Designing a minibinder against an archaeal molybdopterin oxidoreductase

The target, a molybdopterin oxidoreductase from Archaea or possibly one domain of it: MKNEIICISCPLGCYLTVNHNQNKLKNVIGNRCSLGLNYAKKEILNPERTLTTTVKVSNGNLPLVSVKTSQPIPKNKIFSAMKLLAKIKIDAPVEIGEKIIQNIFDTNANVIATKNIIKMKK

The starting binder, 64 residues long: MSDDDMVRELMELEGMRDRVAGNLFNLIEDGLTEDEREAILQAIRQGASAAERVINALVAKRFQ

Co-folded model of the target and the binder:
Amino acid sequence: MKNEIICISCPLGCYLTVNHNQNKLKNVIGNRCSLGLNYAKKEILNPERTLTTTVKVSNGNLPLVSVKTSQPIPKNKIFSAMKLLAKIKIDAPVEIGEKIIQNIFDTNANVIATKNIIKMKK
Amino acid sequence: MSDDDMVRELMELEGMRDRVAGNLFNLIEDGLTEDEREAILQAIRQGASAAERVINALVAKRFQ
């Protein structure tokens, strides 16, 4: 894969061509110093994935609802996201697509429900 | 060992699913007994399949 980016690590603003295979850097063209190489690594190879987990539900026919992030988030935020979601308890009913958290950790991803939970009246 | 360290150790197992780690966090927030904590730690040391079985069993017991 090839990507073209502008290095902002120094005032030169080098135009970088980054050749990589998933998480392995093959080469970088256009850098004038090691800062450009490090910048290319961080910018191109910051792995992301979708988080799928559960959130606690009160007064529902099920005690947990399946949720996911609306788009991939950085892998280094997965742990913190799960920890945050474990502290949350939402009230039934829950509808598929319902937004549980908006813009989690400034990732532009929302956490949305992937299952309906009906309310249990008592 | 801290609860965070236990979850991190679980997440490092090959083939471990996010849902299982999330459920371990759910159990931690609900409160683990010393016996439950030890059972989870032993299962983690046995591997991903054992850890998933123990965590899923505790989830079913606690949240059903």
């Amino acid at each position: 894969m090839k990507n073209e980016i502008i290095c902002i690590s120094c005032p030169l603003g080098c135009y970088l061509t980054v050749n990589h295979n998933q998480n392995k850097l093959k080469n970088v063209i256009g850098n004038r110093c090691s800062l450009g190489l490090n910048y290319a690594k961080k910018e191109i190879l910051n792995p992301e994935r979708t988080l799928t987990t559960t959130v606690k539900v009160s007064n529902g026919n099920l005690p947990l609802v399946s949720v996911k992030t609306s788009q991939p988030i950085p892998k280094n935020k997965i742990f913190s996201a799960m920890k945050l979601l474990a502290k949350i308890k939402i009230d039934a009913p829950v509808e598929i697509g319902e937004k549980i958290i908006q813009n989690i950790f400034d990732t532009n991803a929302n956490v949305i429900a992937t299952k309906n939970i009906i309310k249990m009246k008592k | 060992m801290s609860d965070d360290d236990m979850v991190r150790e679980l997440m490092e197992l090959e083939g471990m699913r996010d849902r299982v780690a999330g459920n371990l966090f759910n159990l931690i927030e609900d409160g683990l007994t010393e016996d439950e904590r030890e059972a989870i730690l032993q299962a983690i040391r046995q591997g991903a399949s054992a850890a998933e079985r123990v965590i899923n069993a505790l989830v079913a017991k606690r949240f059903q």

The site combines a helical face of the target, bearing Phe79, Met82, Lys83, Ala86 and Lys87, with a loop and strand running from Arg49 to Lys56 and the nearby Pro63 and Leu64. The binder's first helix lies against target Phe79, while its second spans the helical face and the strand.

All structures and changes in binding here come from computational prediction rather than from the lab. Each step makes one or more swaps in the reference, the best design so far, and swaps carry forward only when they improve on it.

If F25M/F63T is made, would you expect a stronger or weaker binder? Much weaker, by prediction. Binder Phe25, in the second helix, rests on target Phe79, Met82, Lys83 and Ala86, and binder Phe63, in the tail, meets target Lys56 and Pro63. With both rings gone, the binder cannot be placed reliably. Lost aromatic packing is a likely cause, though the swaps cannot be judged separately.

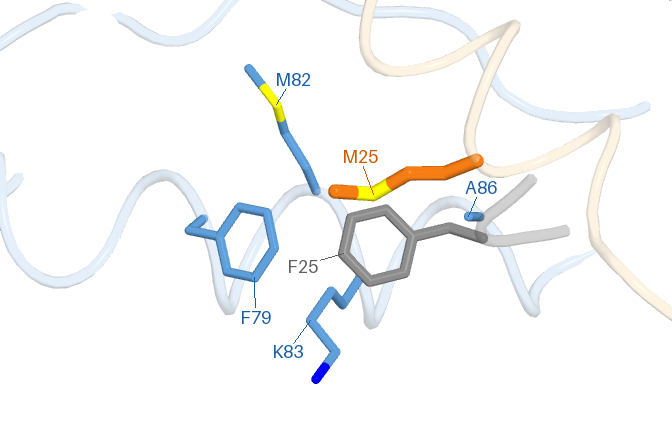
F25M, with the old side chain in gray, the new one in orange, and target Phe79, Met82, Lys83 and Ala86 in blue. These views use one predicted model apiece and draw its polar contacts as dashes; the discussion ignores those that don't recur across predictions.

Is the predicted effect of R8P/E29D on affinity positive, negative, or null? Strongly negative. Binder Arg8 lies against target Phe79, and binder Glu29 forms a salt bridge with target Lys87. The variant has no dependable bound structure. Proline may disrupt the first helix, and the shorter aspartate may fall short of the lysine.

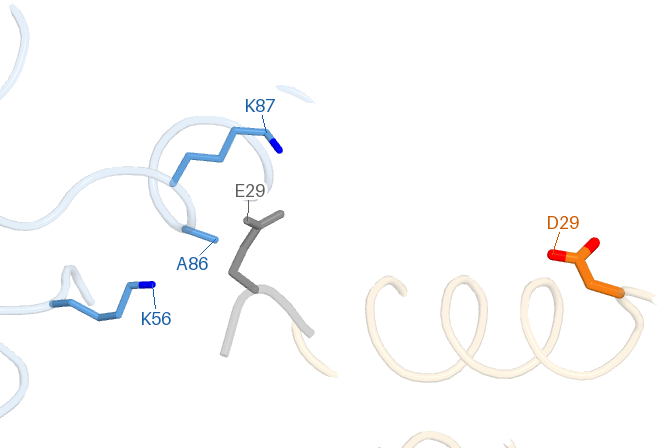
E29D, with the variant laid onto the reference pose, beside target Lys56, Ala86 and Lys87.

Is modelled binding gained or reduced with N26W? Greatly reduced. Binder Asn26 hydrogen-bonds to target Thr54, and with tryptophan in its place no convincing complex emerges. The bulky indole probably fits poorly this close to the target's strand.

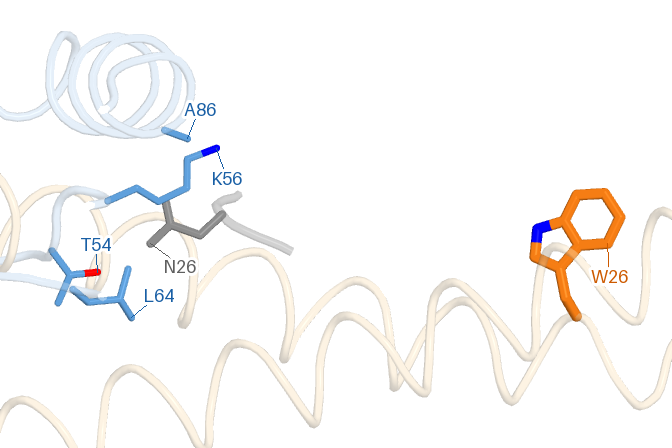
N26W, overlaid on the reference pose, with target Thr54, Lys56, Leu64 and Ala86.

Would you call the binder with D4H stronger or weaker? It is predicted to be weaker. Asp4, early in the binder's first helix, touches target Phe79 and forms a salt bridge with target Lys83. Histidine contacts both residues but has no negative charge, so the missing salt bridge is the likely cost.

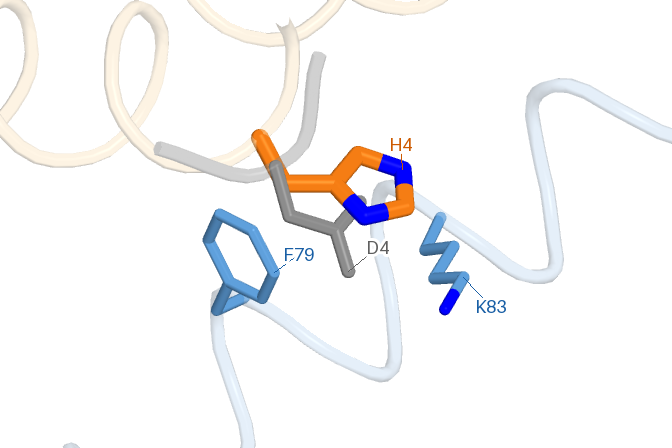
D4H beside target Phe79 and Lys83.

Does D18Y/R19E have a positive, negative, or null effect on computed affinity? Positive. At the start of the binder's second helix, Asp18 pairs with target Arg49 and touches Leu51, whereas Tyr18 lies against the hydrophobic Leu51 and Ile78. Binder Arg19 contacts target Thr54 and hydrogen-bonds to Ser66, whereas Glu19 sits against Thr53 and Thr54, its backbone hydrogen-bonded to that of target Thr52. Nonpolar packing and a close fit to the strand seem to outweigh the polar contacts given up. Both swaps enter the reference.

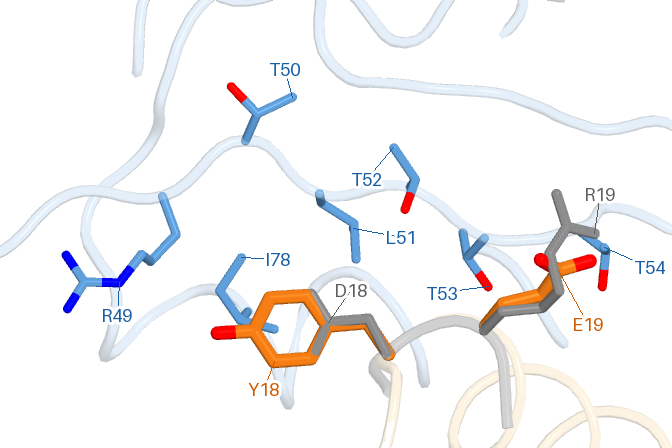
D18Y/R19E with target Arg49 through Thr54 and Ile78.

With D4S, is binding expected to be gained or reduced? Reduced. Binder Ser4 only grazes target Phe79 and Lys83, and the aspartate's salt bridge is gone. Histidine and serine differ widely in size yet both fall short, which points to the negative charge as the useful feature.

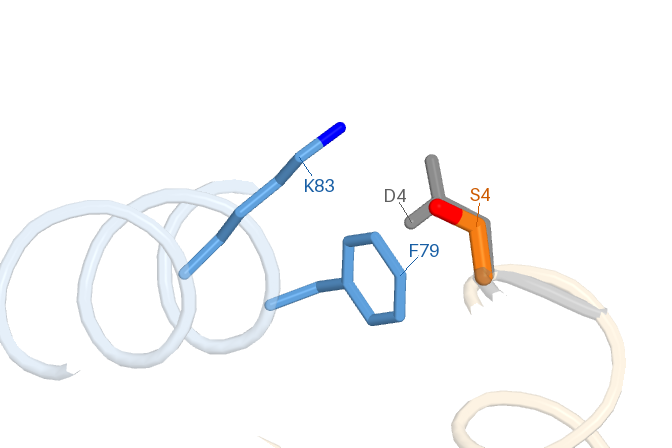
D4S beside target Phe79 and Lys83.

If Y18E/G22E is made, is the result a stronger or weaker binder? Far weaker, in the prediction. In the reference, binder Gly22 just brushes target Thr53 and Met82. The variant docks differently: its Glu18 leaves the Leu51 and Ile78 patch for a salt bridge with target Lys83, and its Glu22 meets target Phe79. Loss of the ring, crowding at position 22, or both could drive the move.

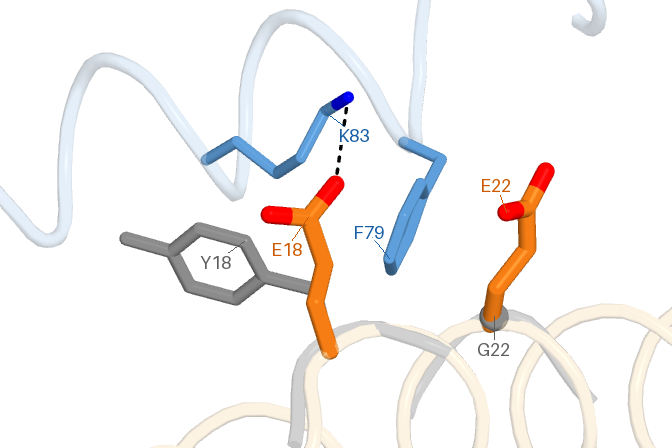
Y18E/G22E, with the old binder laid onto the new pose, near target Phe79 and Lys83.

Is the modelled effect of V7I/G22N on affinity positive, negative, or null? Strongly negative. Binder Val7 rests on target Phe79, and binder Gly22 faces target Thr53 and Met82. Enlarging both leaves the binding arrangement uncertain. Glycine may allow the helix a close approach that a side chain would block, but neither swap at position 22 has been tested alone.

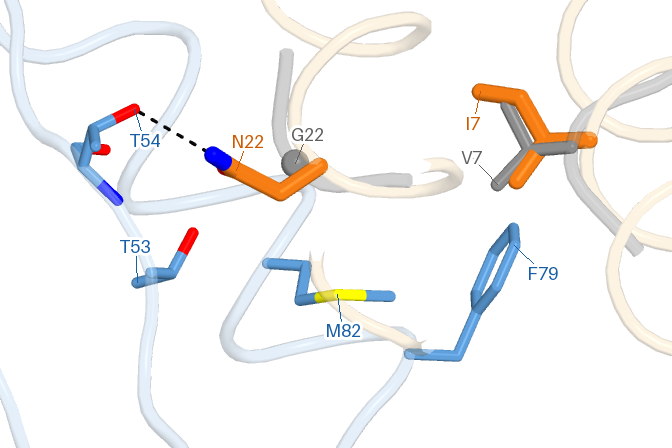
V7I/G22N with target Thr53, Thr54, Phe79 and Met82.

Is predicted binding gained or reduced with Y18D? Reduced. Binder Asp18 recovers its salt bridge to target Arg49 and touches Leu51 and Met82, but does not reach Ile78. Binder Glu19 also loses its backbone bond to target Thr52 and its contact with Thr53. This reversal isolates the tyrosine, suggesting that its ring is worth more here than the salt bridge and helps seat its neighbour.

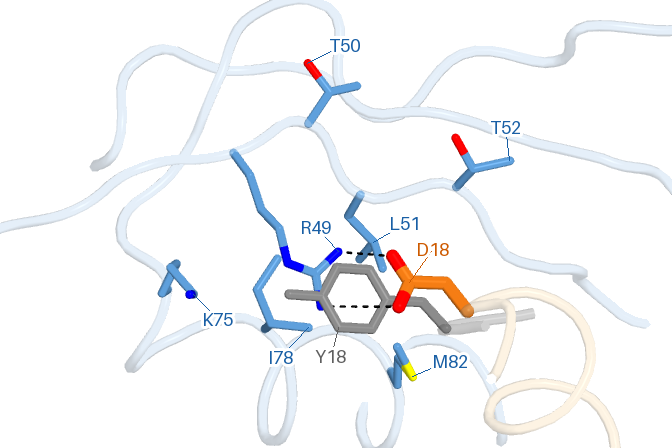
Y18D among target Arg49, Leu51, Thr52, Ile78 and Met82.

Would Y18E on its own give a stronger or weaker binder? A much weaker one, as computed. Binder Glu18 contacts target Leu51 and Met82 and hydrogen-bonds to the Thr52 backbone, but misses Ile78. Binder Glu19 again loses its backbone bond, and binder Glu29 its salt bridge to target Lys87. New hydrogen bonds to target Ser66 and Thr54 evidently do not compensate. The patch appears to prefer an aromatic ring to either acid.

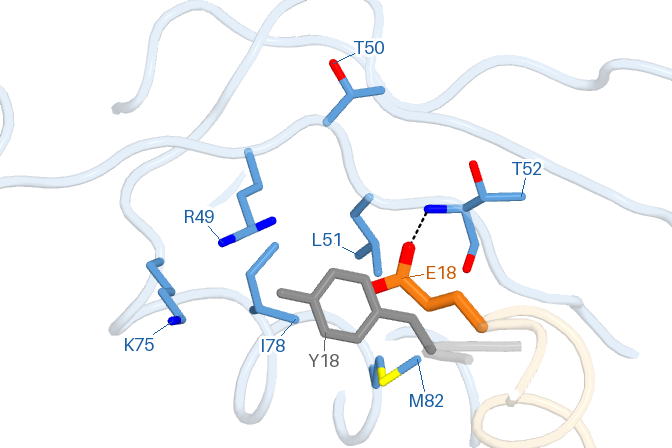
Y18E among target Arg49, Leu51, Thr52, Ile78 and Met82.

Is the expected effect of F25Y/F63V on affinity positive, negative, or null? Negative, by a wide margin. Binder Tyr25 keeps the same target neighbours as phenylalanine, while binder Val63 holds on to target Pro63 but not Lys56. That lysine now pairs with binder Asp30, and the bridge from binder Glu29 to target Lys87 disappears. The added hydroxyl or the smaller tail residue may shift the fit, but the contacts do not say which.

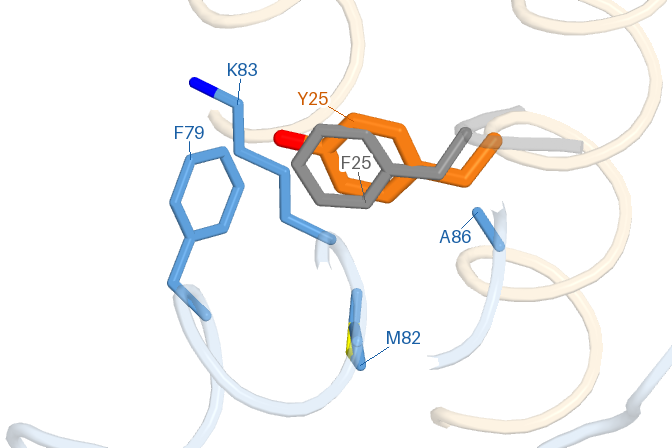
F25Y against target Phe79, Met82, Lys83 and Ala86.

Is computed binding gained or reduced with R17P/N26H? Gained. Like asparagine, binder His26 hydrogen-bonds to target Thr54, but it also bonds to that residue's backbone and nestles against target Val55, Leu64 and Ala86. A compact polar ring seems well suited to this partly polar, partly hydrophobic spot. Binder Phe63 loses touch with target Lys56. Position 17, in a binder loop, makes no lasting target contact before or after, though proline could help by stiffening the loop. Both swaps carry forward.

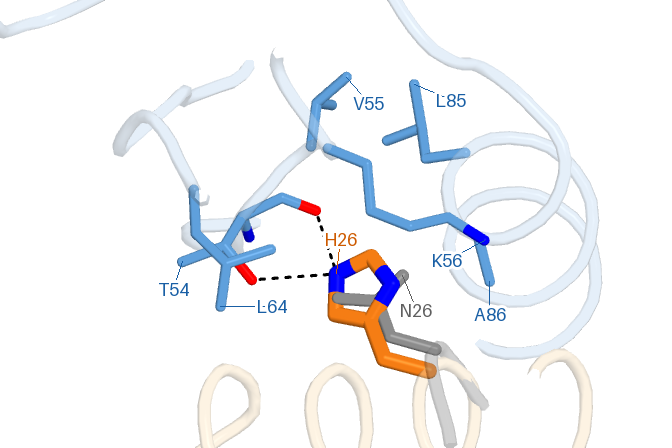
N26H with target Thr54, Val55, Lys56, Leu64, Leu85 and Ala86.

If F25D/H26L is made, would you expect a stronger or weaker binder? Far weaker, by prediction. The reference has Phe25 on the target's helical face and His26 bonded to target Thr54, while the variant finds no trustworthy placement. Aspartate brings a charge to a largely nonpolar surface and leucine's side chain cannot hydrogen-bond, so either could be responsible.

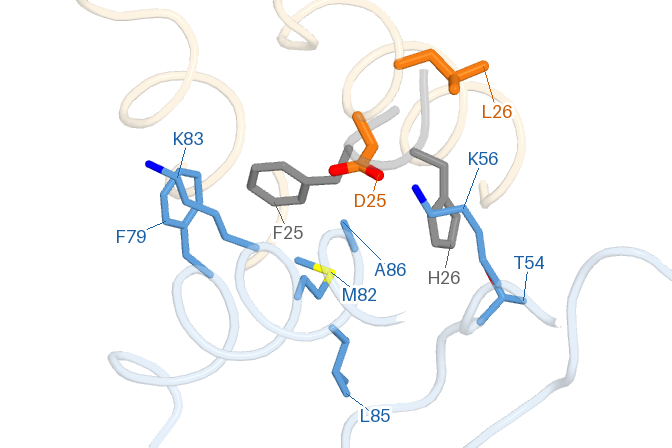
F25D/H26L, overlaid on the reference pose, with target Thr54, Phe79, Met82, Lys83 and Ala86.

Does N23L have a positive, negative, or null effect on predicted affinity? Positive. Binder Asn23 hydrogen-bonds to target Thr54, whereas Leu23 only skims Thr54 and Leu64, so its own contacts hardly explain the gain. Binder His26 now also packs against target Thr54. Leucine may let the histidine settle, or may steady the helix, a shape it favors more than asparagine does. Leu23 joins the reference.

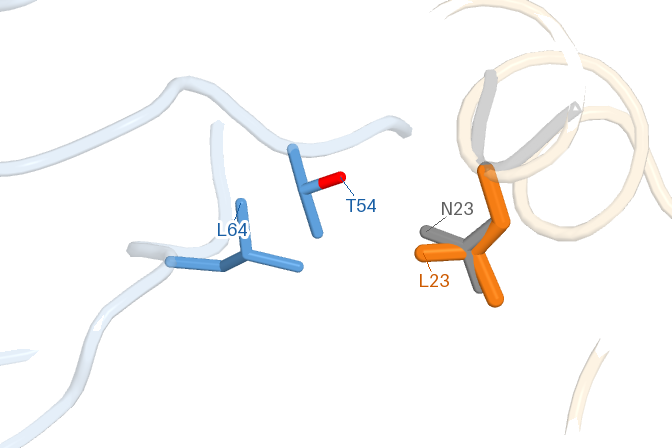
N23L beside target Thr54 and Leu64.

With L23D/E29K, is modelled binding gained or reduced? Sharply reduced. Binder Asp23 restores a hydrogen bond to target Thr54, but binder Lys29 has no salt bridge to target Lys87 and makes only glancing contact with Lys56 and Ala86. Repulsion from these target lysines is plausible, and aspartate may also destabilize the helix.

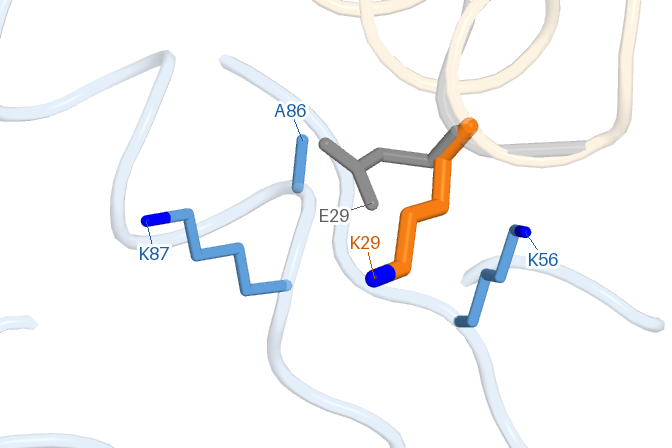
E29K near target Lys56, Ala86 and Lys87.

Would you call the binder with H26W stronger or weaker? It is computed to be much weaker. Binder Trp26 leans on target Lys56 and Leu64, giving up histidine's hydrogen bonds to Thr54 and its contacts with Val55 and Ala86. Tryptophan has now fared badly here in two backgrounds, which suggests that it is too large for the space histidine fills.

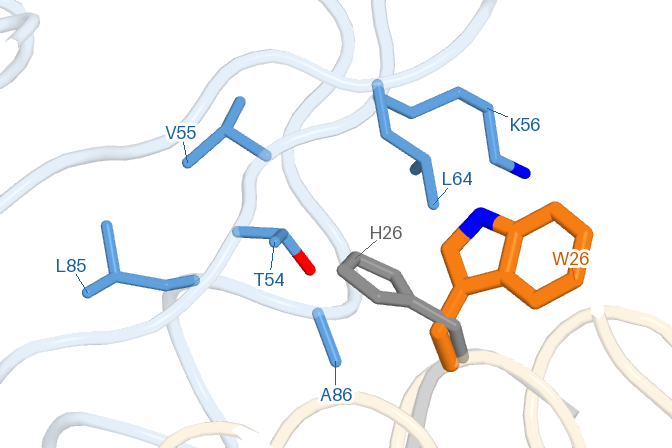
H26W with target Thr54, Val55, Lys56, Leu64, Leu85 and Ala86.

Is the predicted effect of E19Y/F25S on affinity positive, negative, or null? Heavily negative. In the current reference, binder Glu19 touches and hydrogen-bonds to target Thr52, and Tyr19 stays linked to it backbone to backbone. Binder Ser25 scarcely reaches target Met82 and Ala86, and both it and binder Met11 are out of contact with target Phe79. The lost hydrophobic packing looks the likelier cause, although neither swap is isolated.

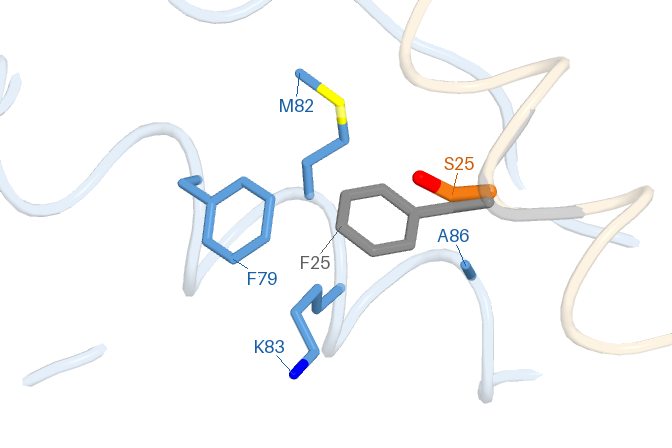
F25S against target Phe79, Met82, Lys83 and Ala86.

Is binding expected to be gained or reduced with V7F/E19N? Greatly reduced. Binder Phe7 keeps valine's contact with target Phe79 and adds Met82, but binder Met11 loses its hold on Phe79. Binder Asn19 makes a backbone bond to target Thr52 without glutamate's packing there. The larger ring may displace the methionine, though the contacts leave the size of the loss unexplained.

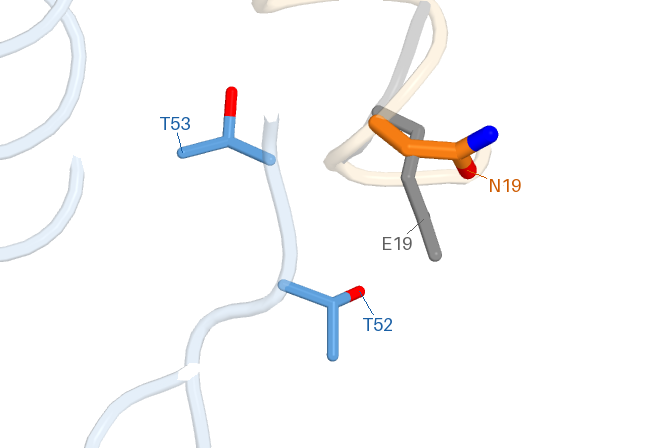
E19N beside target Thr52 and Thr53.

The best design overall carries R17P/D18Y/R19E/N23L/N26H, has a confidently modelled interface, and is predicted to bind far better than the start: MSDDDMVRELMELEGMPYEVAGLLFHLIEDGLTEDEREAILQAIRQGASAAERVINALVAKRFQ

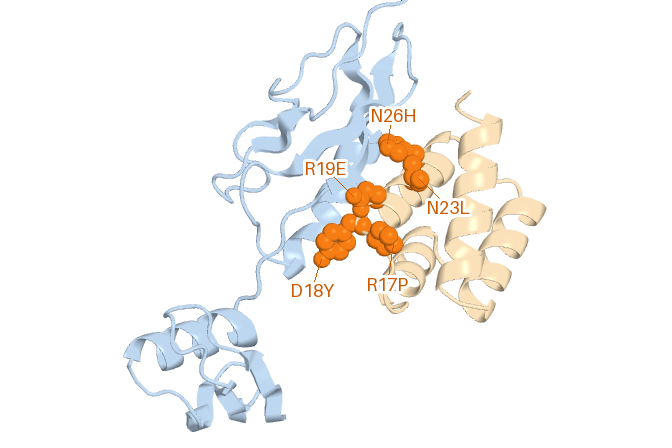
The whole final complex, with the target in pale blue, the binder in pale orange, and the side chains that differ from the start as orange spheres.

The predictions favor a hydrophobic centre over target Phe79 and Met82, built from binder Val7, Met11, Ala21 and Phe25. Beside it, they favor an aromatic ring at binder position 18, where tyrosine covers target Arg49, Leu51 and Ile78, and a compact polar ring at 26, where histidine bonds to target Thr54 and fits against Val55, Leu64 and Ala86. Leucine is preferred to asparagine at binder position 23. At the edges, acids meet the target's lysines, with binder Asp4 paired to Lys83 and binder Glu29 to Lys87. Binder Glu19, which bonds to target Thr52, entered as one of a pair of swaps, as did His26 and Pro17, so their individual shares are uncertain.

Single swaps in the binder argue against tryptophan at 26, acids at 18 and removing the charge at 4. Paired swaps add more tentative warnings against replacing Phe25, Glu29 or Phe63, enlarging Val7 or Gly22, and putting proline inside the first helix. Across this site, the predictions favor side chains that preserve the fit of their neighbours, and a new hydrogen bond or salt bridge is not enough if that fit is lost.